# A nanobody on the helical surface of ModE

The binder covers a mostly helical surface of ModE, a DNA-binding transcriptional regulator from Bacillota. Acidic side chains are scattered across this surface, with small nonpolar residues between them and a loop at one edge.

Target sequence, possibly a single domain of the protein: MDHLRYHLTVRLYRQDKSFGPGPMRLLRGVEEGGSLHQAAEAMGMSYSKAWTLLRKLEKEWGFTLLDRQPGGPKGGGSVLTPEGRDLLERYEAMCAQVEQAAQKAFAQYFQ

Starting nanobody (VHH): QVQLVESGGGLVQPGRSLRLSCAASGYTISNSGMAWYRQAPGKQRELVASIFGRGLTIYADSVKGRFTISRDNGKNTVYLQMNSLKPEDTAVYYCNVFNRDYWGQGTQVTVSS

The two are predicted to dock like this:
Amino acid sequence: MDHLRYHLTVRLYRQDKSFGPGPMRLLRGVEEGGSLHQAAEAMGMSYSKAWTLLRKLEKEWGFTLLDRQPGGPKGGGSVLTPEGRDLLERYEAMCAQVEQAAQKAFAQYFQ
Amino acid sequence: QVQLVESGGGLVQPGRSLRLSCAASGYTISNSGMAWYRQAPGKQRELVASIFGRGLTIYADSVKGRFTISRDNGKNTVYLQMNSLKPEDTAVYYCNVFNRDYWGQGTQVTVSS
């Protein structure tokens, strides 16, 4: 078993707040479960922190990431905006391309 | 509960083809990034192919032109068509929801004379 390994994190900045693994997992959790509160809880993050994080990203990026879904069965749910889904998909695609490059470089220099 | 079940692996000769399937339950694969990884003995798990919404696909250089990832959202299933197989493609292949900790148990592909 080879013990040498690497780990990669991609963070995007427009200003002060990064869009990275945390915001990505929050947005995917909302898409899967319809609730920011539940998505934050699944990550061990307070709802207040999750809400503040996403609001700052929305201000810095210039568009909303979540919309409220009024009138749902439990009320007060959330959905991704089209802009939020587009950002999330592009971020994930970038991460996949970066991983491909890292795998090649890792094999070249350390295997 | 999210389950990913890979199938379609086996022992094949170089130059032959295999098609892997990954059936998902407890998770709707539409609009999600889905990926195939592989792991050979003694090596780190590596990303082979990924597919995103609107049909964007990304491949490792070592498989580009030979492998094709696709999905059928109606069957909630992801596929990996593997053509022109080589001995270096020998590995356990895993289906994964990209950037999530949802993995299948893997299916063995062995390419040998």

Residues are numbered sequentially along each chain, not by an antibody scheme. Every structure and effect reported here comes from computational prediction, not measurement.

At the outset, the binder's CDR1 meets target Arg28 and Glu32, and CDR2 lies along the target helix from Asp86 to Gln97. CDR3 bridges these regions, while the framework reaches target Gln100, Gln103, Lys104 and the loop at Arg5 and Tyr6. Each trial alters the template, meaning the best design so far, and changes are carried forward only when they improve on it.

## Trial 1

p.Asn31Arg + p.Ser32Ala + p.Leu56Arg + p.Phe98Tyr: predicted binding improves over the starting design. In CDR3, Tyr98 keeps the phenylalanine's packing on target Glu92, Cys95 and Ala96, and adds hydrogen bonds to Glu99 and the backbone of Cys95 and Ala96. Binder Arg31 gains packing on target Glu31, although it lies near the like-charged Arg85. Binder Ala32 and Arg56 make only glancing contact. The new hydroxyl is a plausible source of the gain, but is not tested alone. All four changes enter the template.

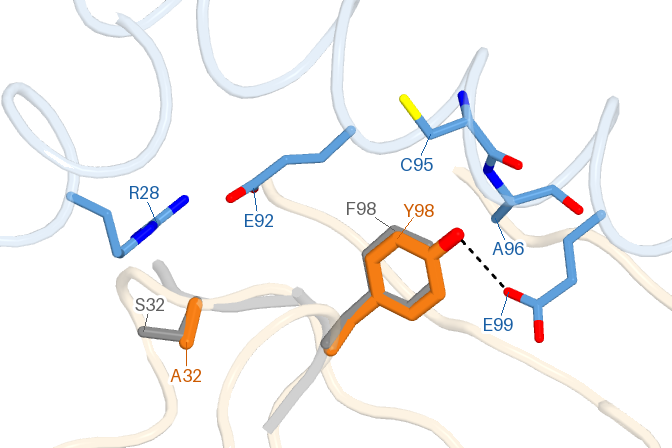
Changes p.Phe98Tyr and p.Ser32Ala with target Arg28, Glu92, Cys95, Ala96 and Glu99; old side chains are gray, new ones orange and target residues blue. Each close-up shows one of several predicted models, with close polar atoms joined by dashes; the text goes by what most predictions agree on, which may be fewer bonds.

## Trial 2

The binder is altered by p.Tyr27His + p.Gly53Asn + p.Tyr98Lys. Its predicted grip is thereby greatly loosened, and no reliable pose emerges. In the template, Tyr27 hydrogen-bonds to target Glu32, and Tyr98 to Glu99. Lysine could pair with a glutamate but lacks a ring to pack against the helix. Any of the three changes may contribute.

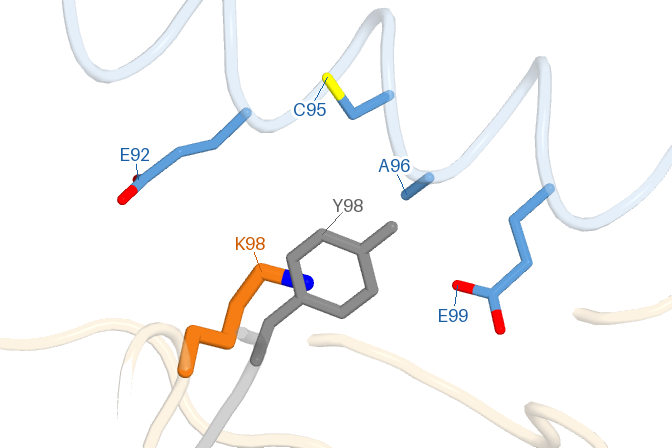
Change p.Tyr98Lys with target Glu92, Cys95, Ala96 and Glu99.

## Trial 3

Swap in p.Ser50Met and the nanobody ends up a much weaker binder in the prediction. This CDR2 position only grazes target Ala96 with either side chain. Nearby, binder Phe52 loses its packing on target Ala96, and Ile58 on Gln97. Although contacts form elsewhere, the longer methionine seems to unsettle its neighbors.

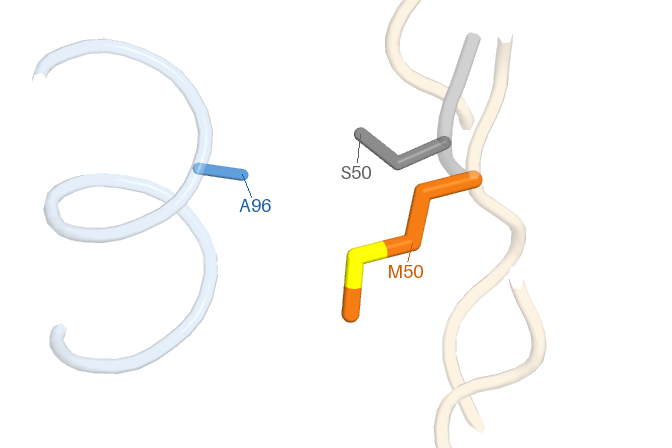
Change p.Ser50Met with target Ala96.

## Trial 4

When placed in the template, p.Gly33Lys shifts predicted binding very unfavorably. Gly33 in CDR1 lies just within reach of target Arg28 and Glu92, whereas the variant cannot be positioned with confidence. A long cation may lack room here, or be repelled by the arginine.

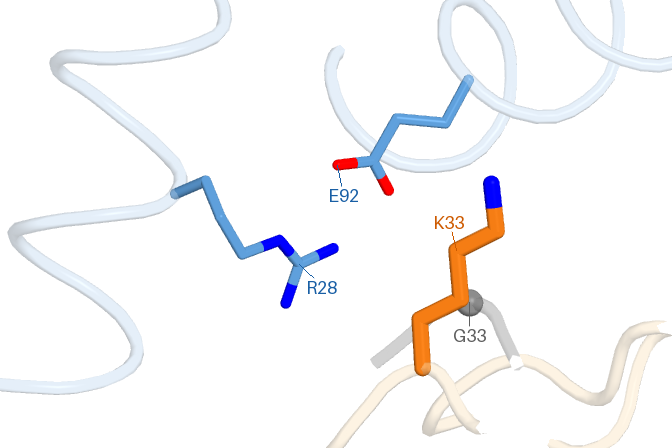
Change p.Gly33Lys with target Arg28 and Glu92.

## Trial 5

Following p.Ala32Val + p.Gly33Ala + p.Tyr59Gln, predicted affinity decreases relative to the template. Binder Val32 and Ala33 turn marginal contacts into packing on target Arg28 and Glu92, respectively, while position 59 stays peripheral. Binder Leu47 loses its backbone hydrogen bond to target Gln100, so the added CDR1 bulk may shift the fit.

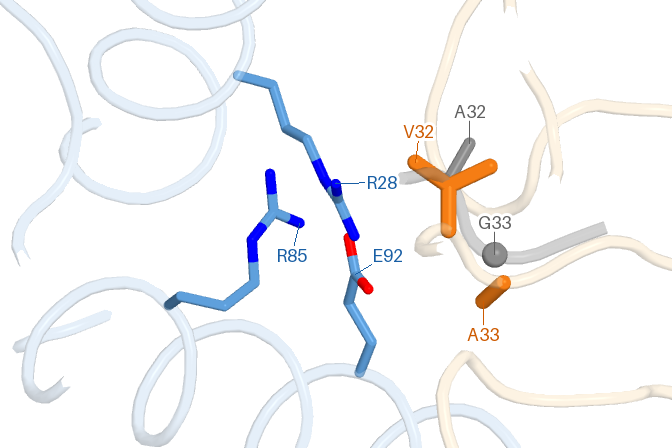
Changes p.Gly33Ala and p.Ala32Val with target Arg28, Arg85 and Glu92.

## Trial 6

p.Tyr27His: predicted binding deteriorates sharply versus the template. The CDR1 tyrosine both packs on and hydrogen-bonds to target Glu32, but the shorter histidine scarcely reaches it. Binder Tyr98 also loses its bond to target Glu99. This single change suggests that Tyr27 helps seat the wider interface.

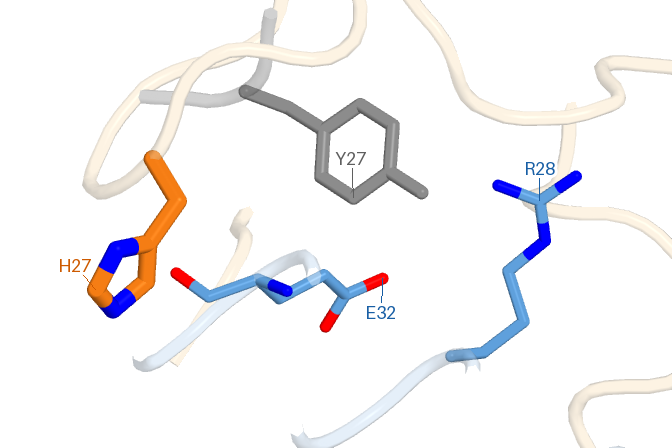
Change p.Tyr27His with target Arg28 and Glu32.

## Trial 7

The binder is altered by p.Tyr27Asn + p.Gly53His + p.Tyr59Leu. Its modelled hold on the target is much weakened. Asn27 bonds to the backbone of target Glu32 but lacks the ring's packing. The backbone of binder His53 bonds to target Glu89, and Leu59 remains marginal. Binder Tyr37 and Tyr98 both lose their hydrogen bonds to target Glu99, which the new bonds apparently cannot offset.

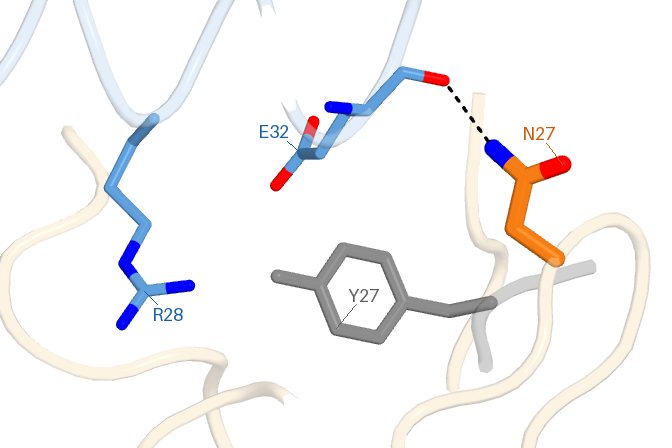
Change p.Tyr27Asn with target Arg28 and Glu32.

## Trial 8

Swap in p.Ser30Arg + p.Ala32Ser + p.Arg56Leu + p.Asn99Ser and the nanobody is predicted to bind much like the template, which is retained. Binder Ser99 keeps the packing on target Met24 and adds a hydrogen bond to Glu92. Binder position 30 makes no stable contact either way. Positions 32 and 56 regain their starting residues and stay marginal, hinting that they mattered little in trial 1.

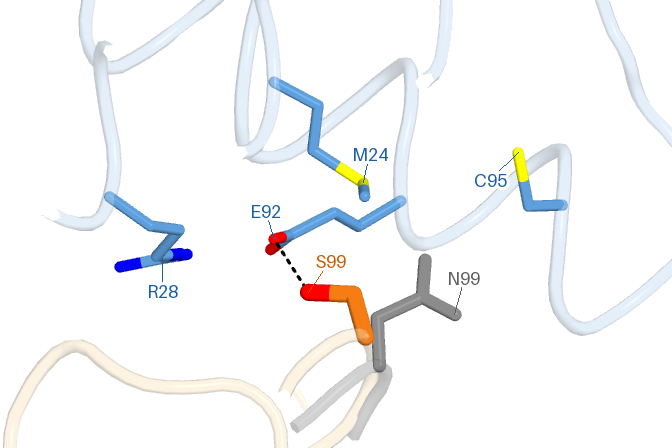
Change p.Asn99Ser with target Met24, Arg28, Glu92 and Cys95.

## Trial 9

Introduced into the template, p.Gly33Ala + p.Asn99Gly + p.Arg100Tyr leaves predicted binding about where it was. Binder Tyr100 trades a salt bridge with target Glu32 for packing on Arg28 and a hydrogen bond to the Arg25 backbone. Binder Ala33 packs on target Glu92, while Gly99 gives up packing on Met24, and Tyr27 loses its hydrogen bond to Glu32. Gains and losses appear to cancel, and the template stands.

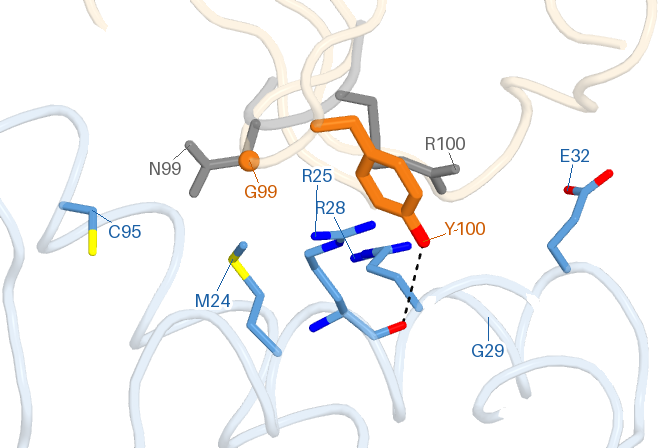
Changes p.Arg100Tyr and p.Asn99Gly with target Met24, Arg25, Arg28, Gly29, Glu32 and Cys95.

## Trial 10

With the template as reference, predicted affinity following p.Gly53Asn decreases. Where glycine only brushes target Glu89, Asn53 forms a backbone hydrogen bond to it, and neighboring binder Arg54 adds a salt bridge. These gains in CDR2 do not explain the decline.

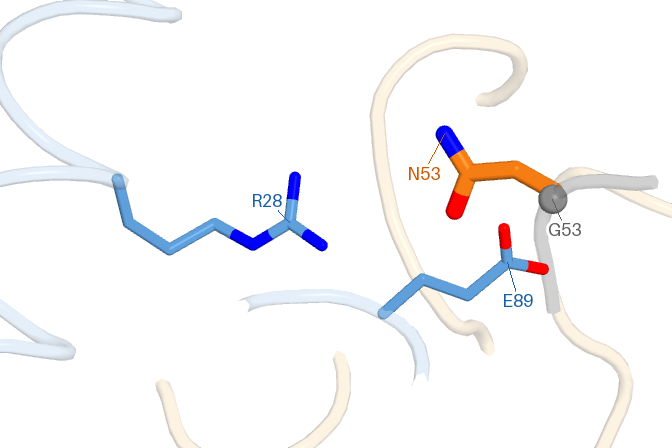
Change p.Gly53Asn with target Arg28 and Glu89.

## Trial 11

p.Tyr27Phe + p.Arg31Tyr + p.Phe52Tyr: predicted binding deteriorates severely, leaving no dependable pose. Binder Phe27 lacks the hydroxyl that bonds to target Glu32, and Tyr31 removes a positive charge beside target Glu31. Tyr52 adds a hydroxyl to a ring that lay on target Glu92, Ala93 and Ala96. Their effects cannot be separated.

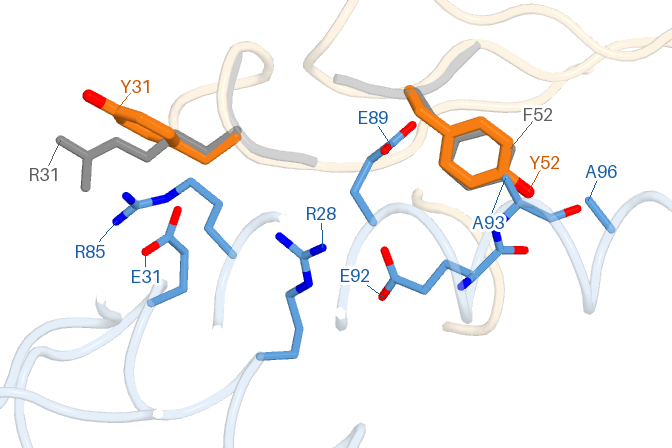
Changes p.Arg31Tyr and p.Phe52Tyr, overlaid on the template's pose, with target Arg28, Glu31, Arg85, Glu89, Glu92, Ala93 and Ala96.

## Trial 12

The binder is altered by p.Tyr27Asn + p.Arg54Gly + p.Arg56Phe. Its predicted grip is greatly loosened, and its placement becomes uncertain. The changes remove the ring that packs on target Glu32 and the arginine that pairs with target Asp86. Losing two CDR2 cations probably suits this acidic stretch poorly, although the change at binder position 27 could suffice.

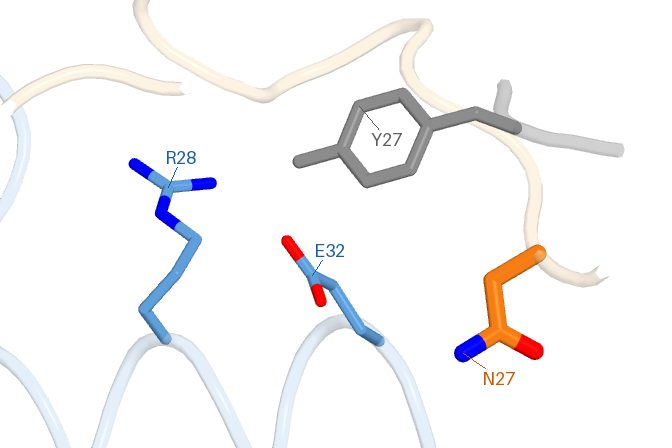
Change p.Tyr27Asn with target Arg28 and Glu32.

## Trial 13

Swap in p.Phe52Asp + p.Gly53Ser + p.Ile58Val and the result is a stronger predicted binder. Asp52 gives up the ring's packing on target Glu92, Ala93 and Ala96, but Ser53 hydrogen-bonds to target Glu89 and Arg54 forms a salt bridge with it. Binder Val58 packs further along the helix, exchanging target Ala93 for Gln100 while keeping Ala96 and Gln97. Binder Asp61 bonds to target Gln100 as Leu47 withdraws from it. Smaller side chains at 52 and 58 may let CDR2 settle differently. All three changes join the template.

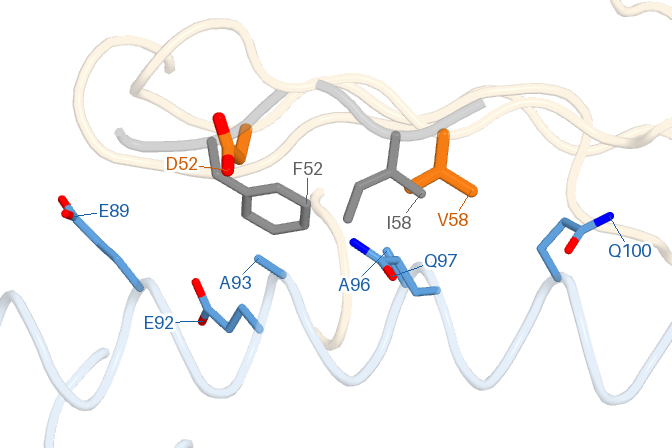
Changes p.Ile58Val and p.Phe52Asp with target Glu89, Glu92, Ala93, Ala96, Gln97 and Gln100.

## Trial 14

Placed in the new template, p.Ala32Ser + p.Asp52Phe + p.Tyr98Phe shifts predicted binding very unfavorably. Binder Phe52 again packs broadly on the helix, and Ser32 packs on target Arg28. However, Phe98 cannot hydrogen-bond to target Cys95, Ala96 or Glu99. The bond from binder Ser53 to target Glu89 also disappears, as does Val58's packing on target Gln100. Extra packing seems a poor exchange for these interactions.

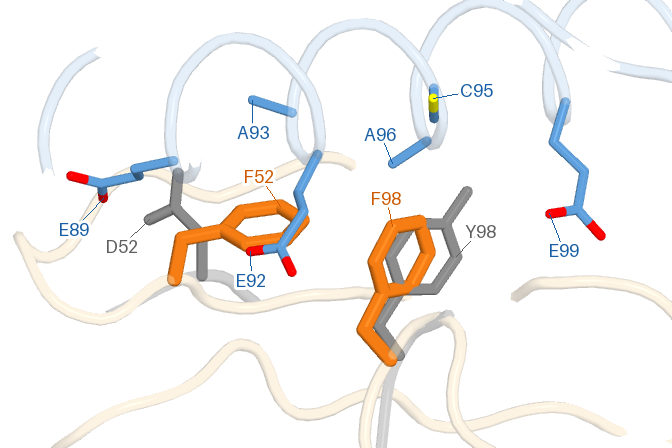
Changes p.Tyr98Phe and p.Asp52Phe with target Glu89, Glu92, Ala93, Cys95, Ala96 and Glu99.

## Trial 15

Following p.Tyr27Gly + p.Gly33Asn + p.Arg56Asn + p.Tyr98Val, predicted affinity falls far below the template's, and no convincing complex forms. The binder loses the tyrosines that bond to target Glu32 and Glu99, and neither glycine nor valine can supply a ring or hydroxyl. This is a likely cause, though Asn33 and Asn56 may contribute.

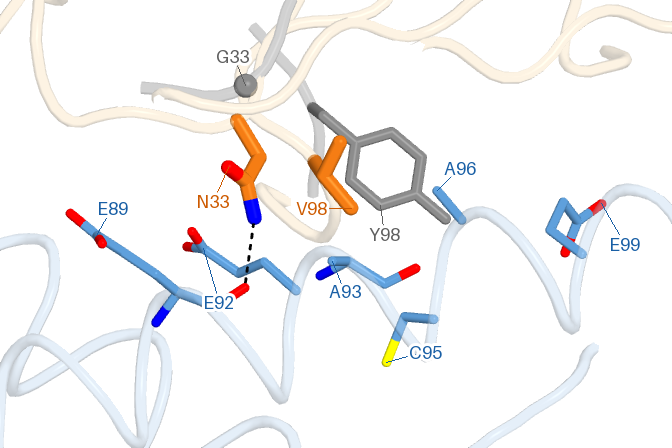
Changes p.Tyr98Val and p.Gly33Asn with target Glu89, Glu92, Ala93, Cys95, Ala96 and Glu99.

## Trial 16

p.Gly33Ala + p.Asp52His + p.Ser53Arg + p.Asn99Gly: predicted binding deteriorates markedly. Binder Arg53 trades serine's bond to target Glu89 for salt bridges with Glu31 and Glu92, but approaches the positive Arg28. Binder His52 packs on the helix, Ala33 stays marginal and Gly99 loses target Met24. Binder Arg31 and Arg54 lose their bonds to target Arg28 and Glu89, respectively. Repulsion and added bulk may outweigh the new charge pairs.

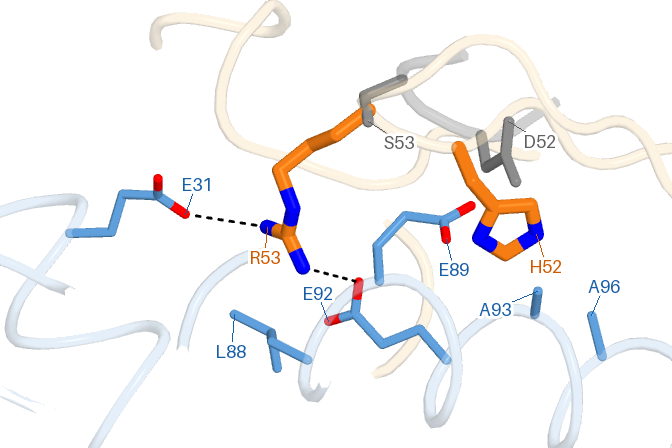
Changes p.Ser53Arg and p.Asp52His with target Glu31, Leu88, Glu89, Glu92, Ala93 and Ala96.

## Trial 17

The binder is altered by p.Val58Ala. Its computed grip is thereby much loosened. Valine packs on target Ala96, Gln97 and Gln100, whereas alanine only skims Gln100. Binder Asp61 also loses its bond to that glutamine, although Leu47 and Ala60 gain contact with it. A lone methyl group appears too small to fill this CDR2 site.

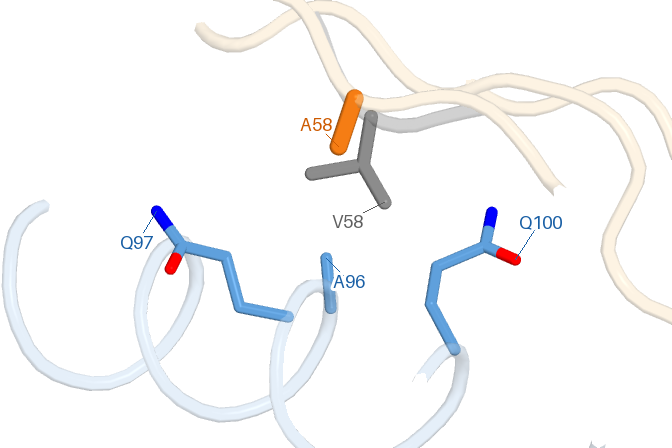
Change p.Val58Ala with target Ala96, Gln97 and Gln100.

## Trial 18

Swap in p.Asn99Leu and the nanobody is predicted to bind more strongly. The CDR3 asparagine packs only on target Met24, while leucine also reaches Glu92 and Cys95. Its similarly sized but nonpolar side chain probably suits the methionine, the cysteine and the glutamate's hydrocarbon stem. The template takes up this change.

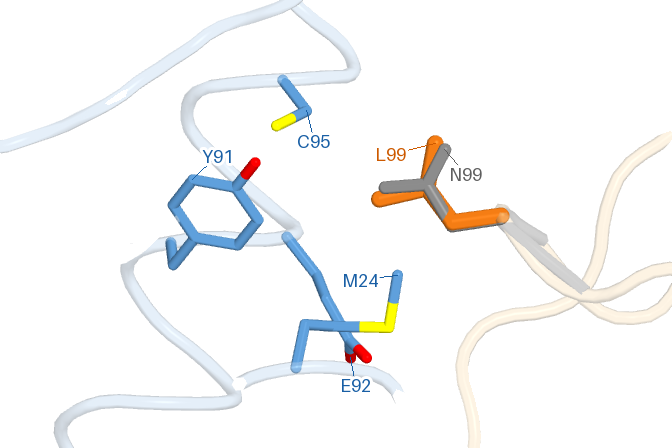
Change p.Asn99Leu with target Met24, Tyr91, Glu92 and Cys95.

## Trial 19

Added to the template, p.Arg31Tyr + p.Tyr98Ser + p.Tyr102Phe shifts predicted binding very unfavorably, and no trustworthy pose is found. Binder Phe102 lacks the hydroxyl that bonds to target Glu32. Ser98 keeps a hydroxyl but is probably too short to reproduce tyrosine's bonds and packing. Tyr31 replaces an arginine that packs on target Glu31 and Arg85. No single cause is isolated.

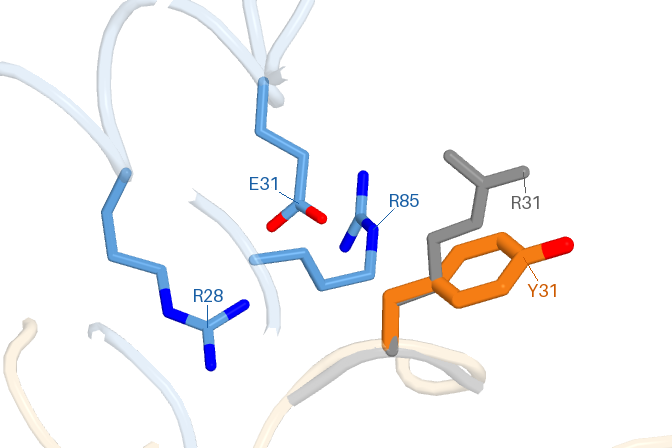
Change p.Arg31Tyr, overlaid on the template's pose, with target Arg28, Glu31 and Arg85.

## The best design

The design from trial 18, which combines the changes of trials 1, 13 and 18, is the best overall. It has a confidently modelled interface and is predicted to bind far better than the starting nanobody.

Final sequence: QVQLVESGGGLVQPGRSLRLSCAASGYTISRAGMAWYRQAPGKQRELVASIDSRGRTVYADSVKGRFTISRDNGKNTVYLQMNSLKPEDTAVYYCNVYLRDYWGQGTQVTVSS

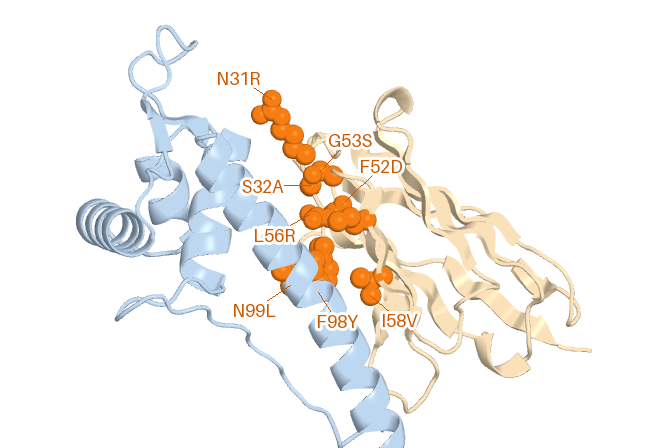
The whole final complex, with the target in pale blue, the binder in pale orange and side chains that differ from the start as orange spheres.

## What the target wants from a binder

The predictions favor tyrosines that both pack and hydrogen-bond: binder Tyr27 at target Glu32, and binder Tyr98 at target Cys95, Ala96 and Glu99. Every variant replacing either fares much worse, although only position 27 is tested alone. Binder Tyr102 and Tyr37 add bonds to the same two glutamates.

They also favor medium-sized nonpolar side chains, with binder Val58 on target Ala96, Gln97 and Gln100, and binder Leu99 on target Met24, Glu92 and Cys95. At target Asp86 and Glu89, the preferred arrangement is a small hydrogen-bond donor at binder position 53 beside Arg54, with Asp52 replacing the ring, though these residues are supported only in combination. Binder positions 30, 32, 56 and 100 appear more tolerant.

The predictions disfavor long side chains at binder positions 33 and 50, asparagine at 53 and alanine at 58. They give no reward for new salt bridges or packing that come at the cost of the established anchors.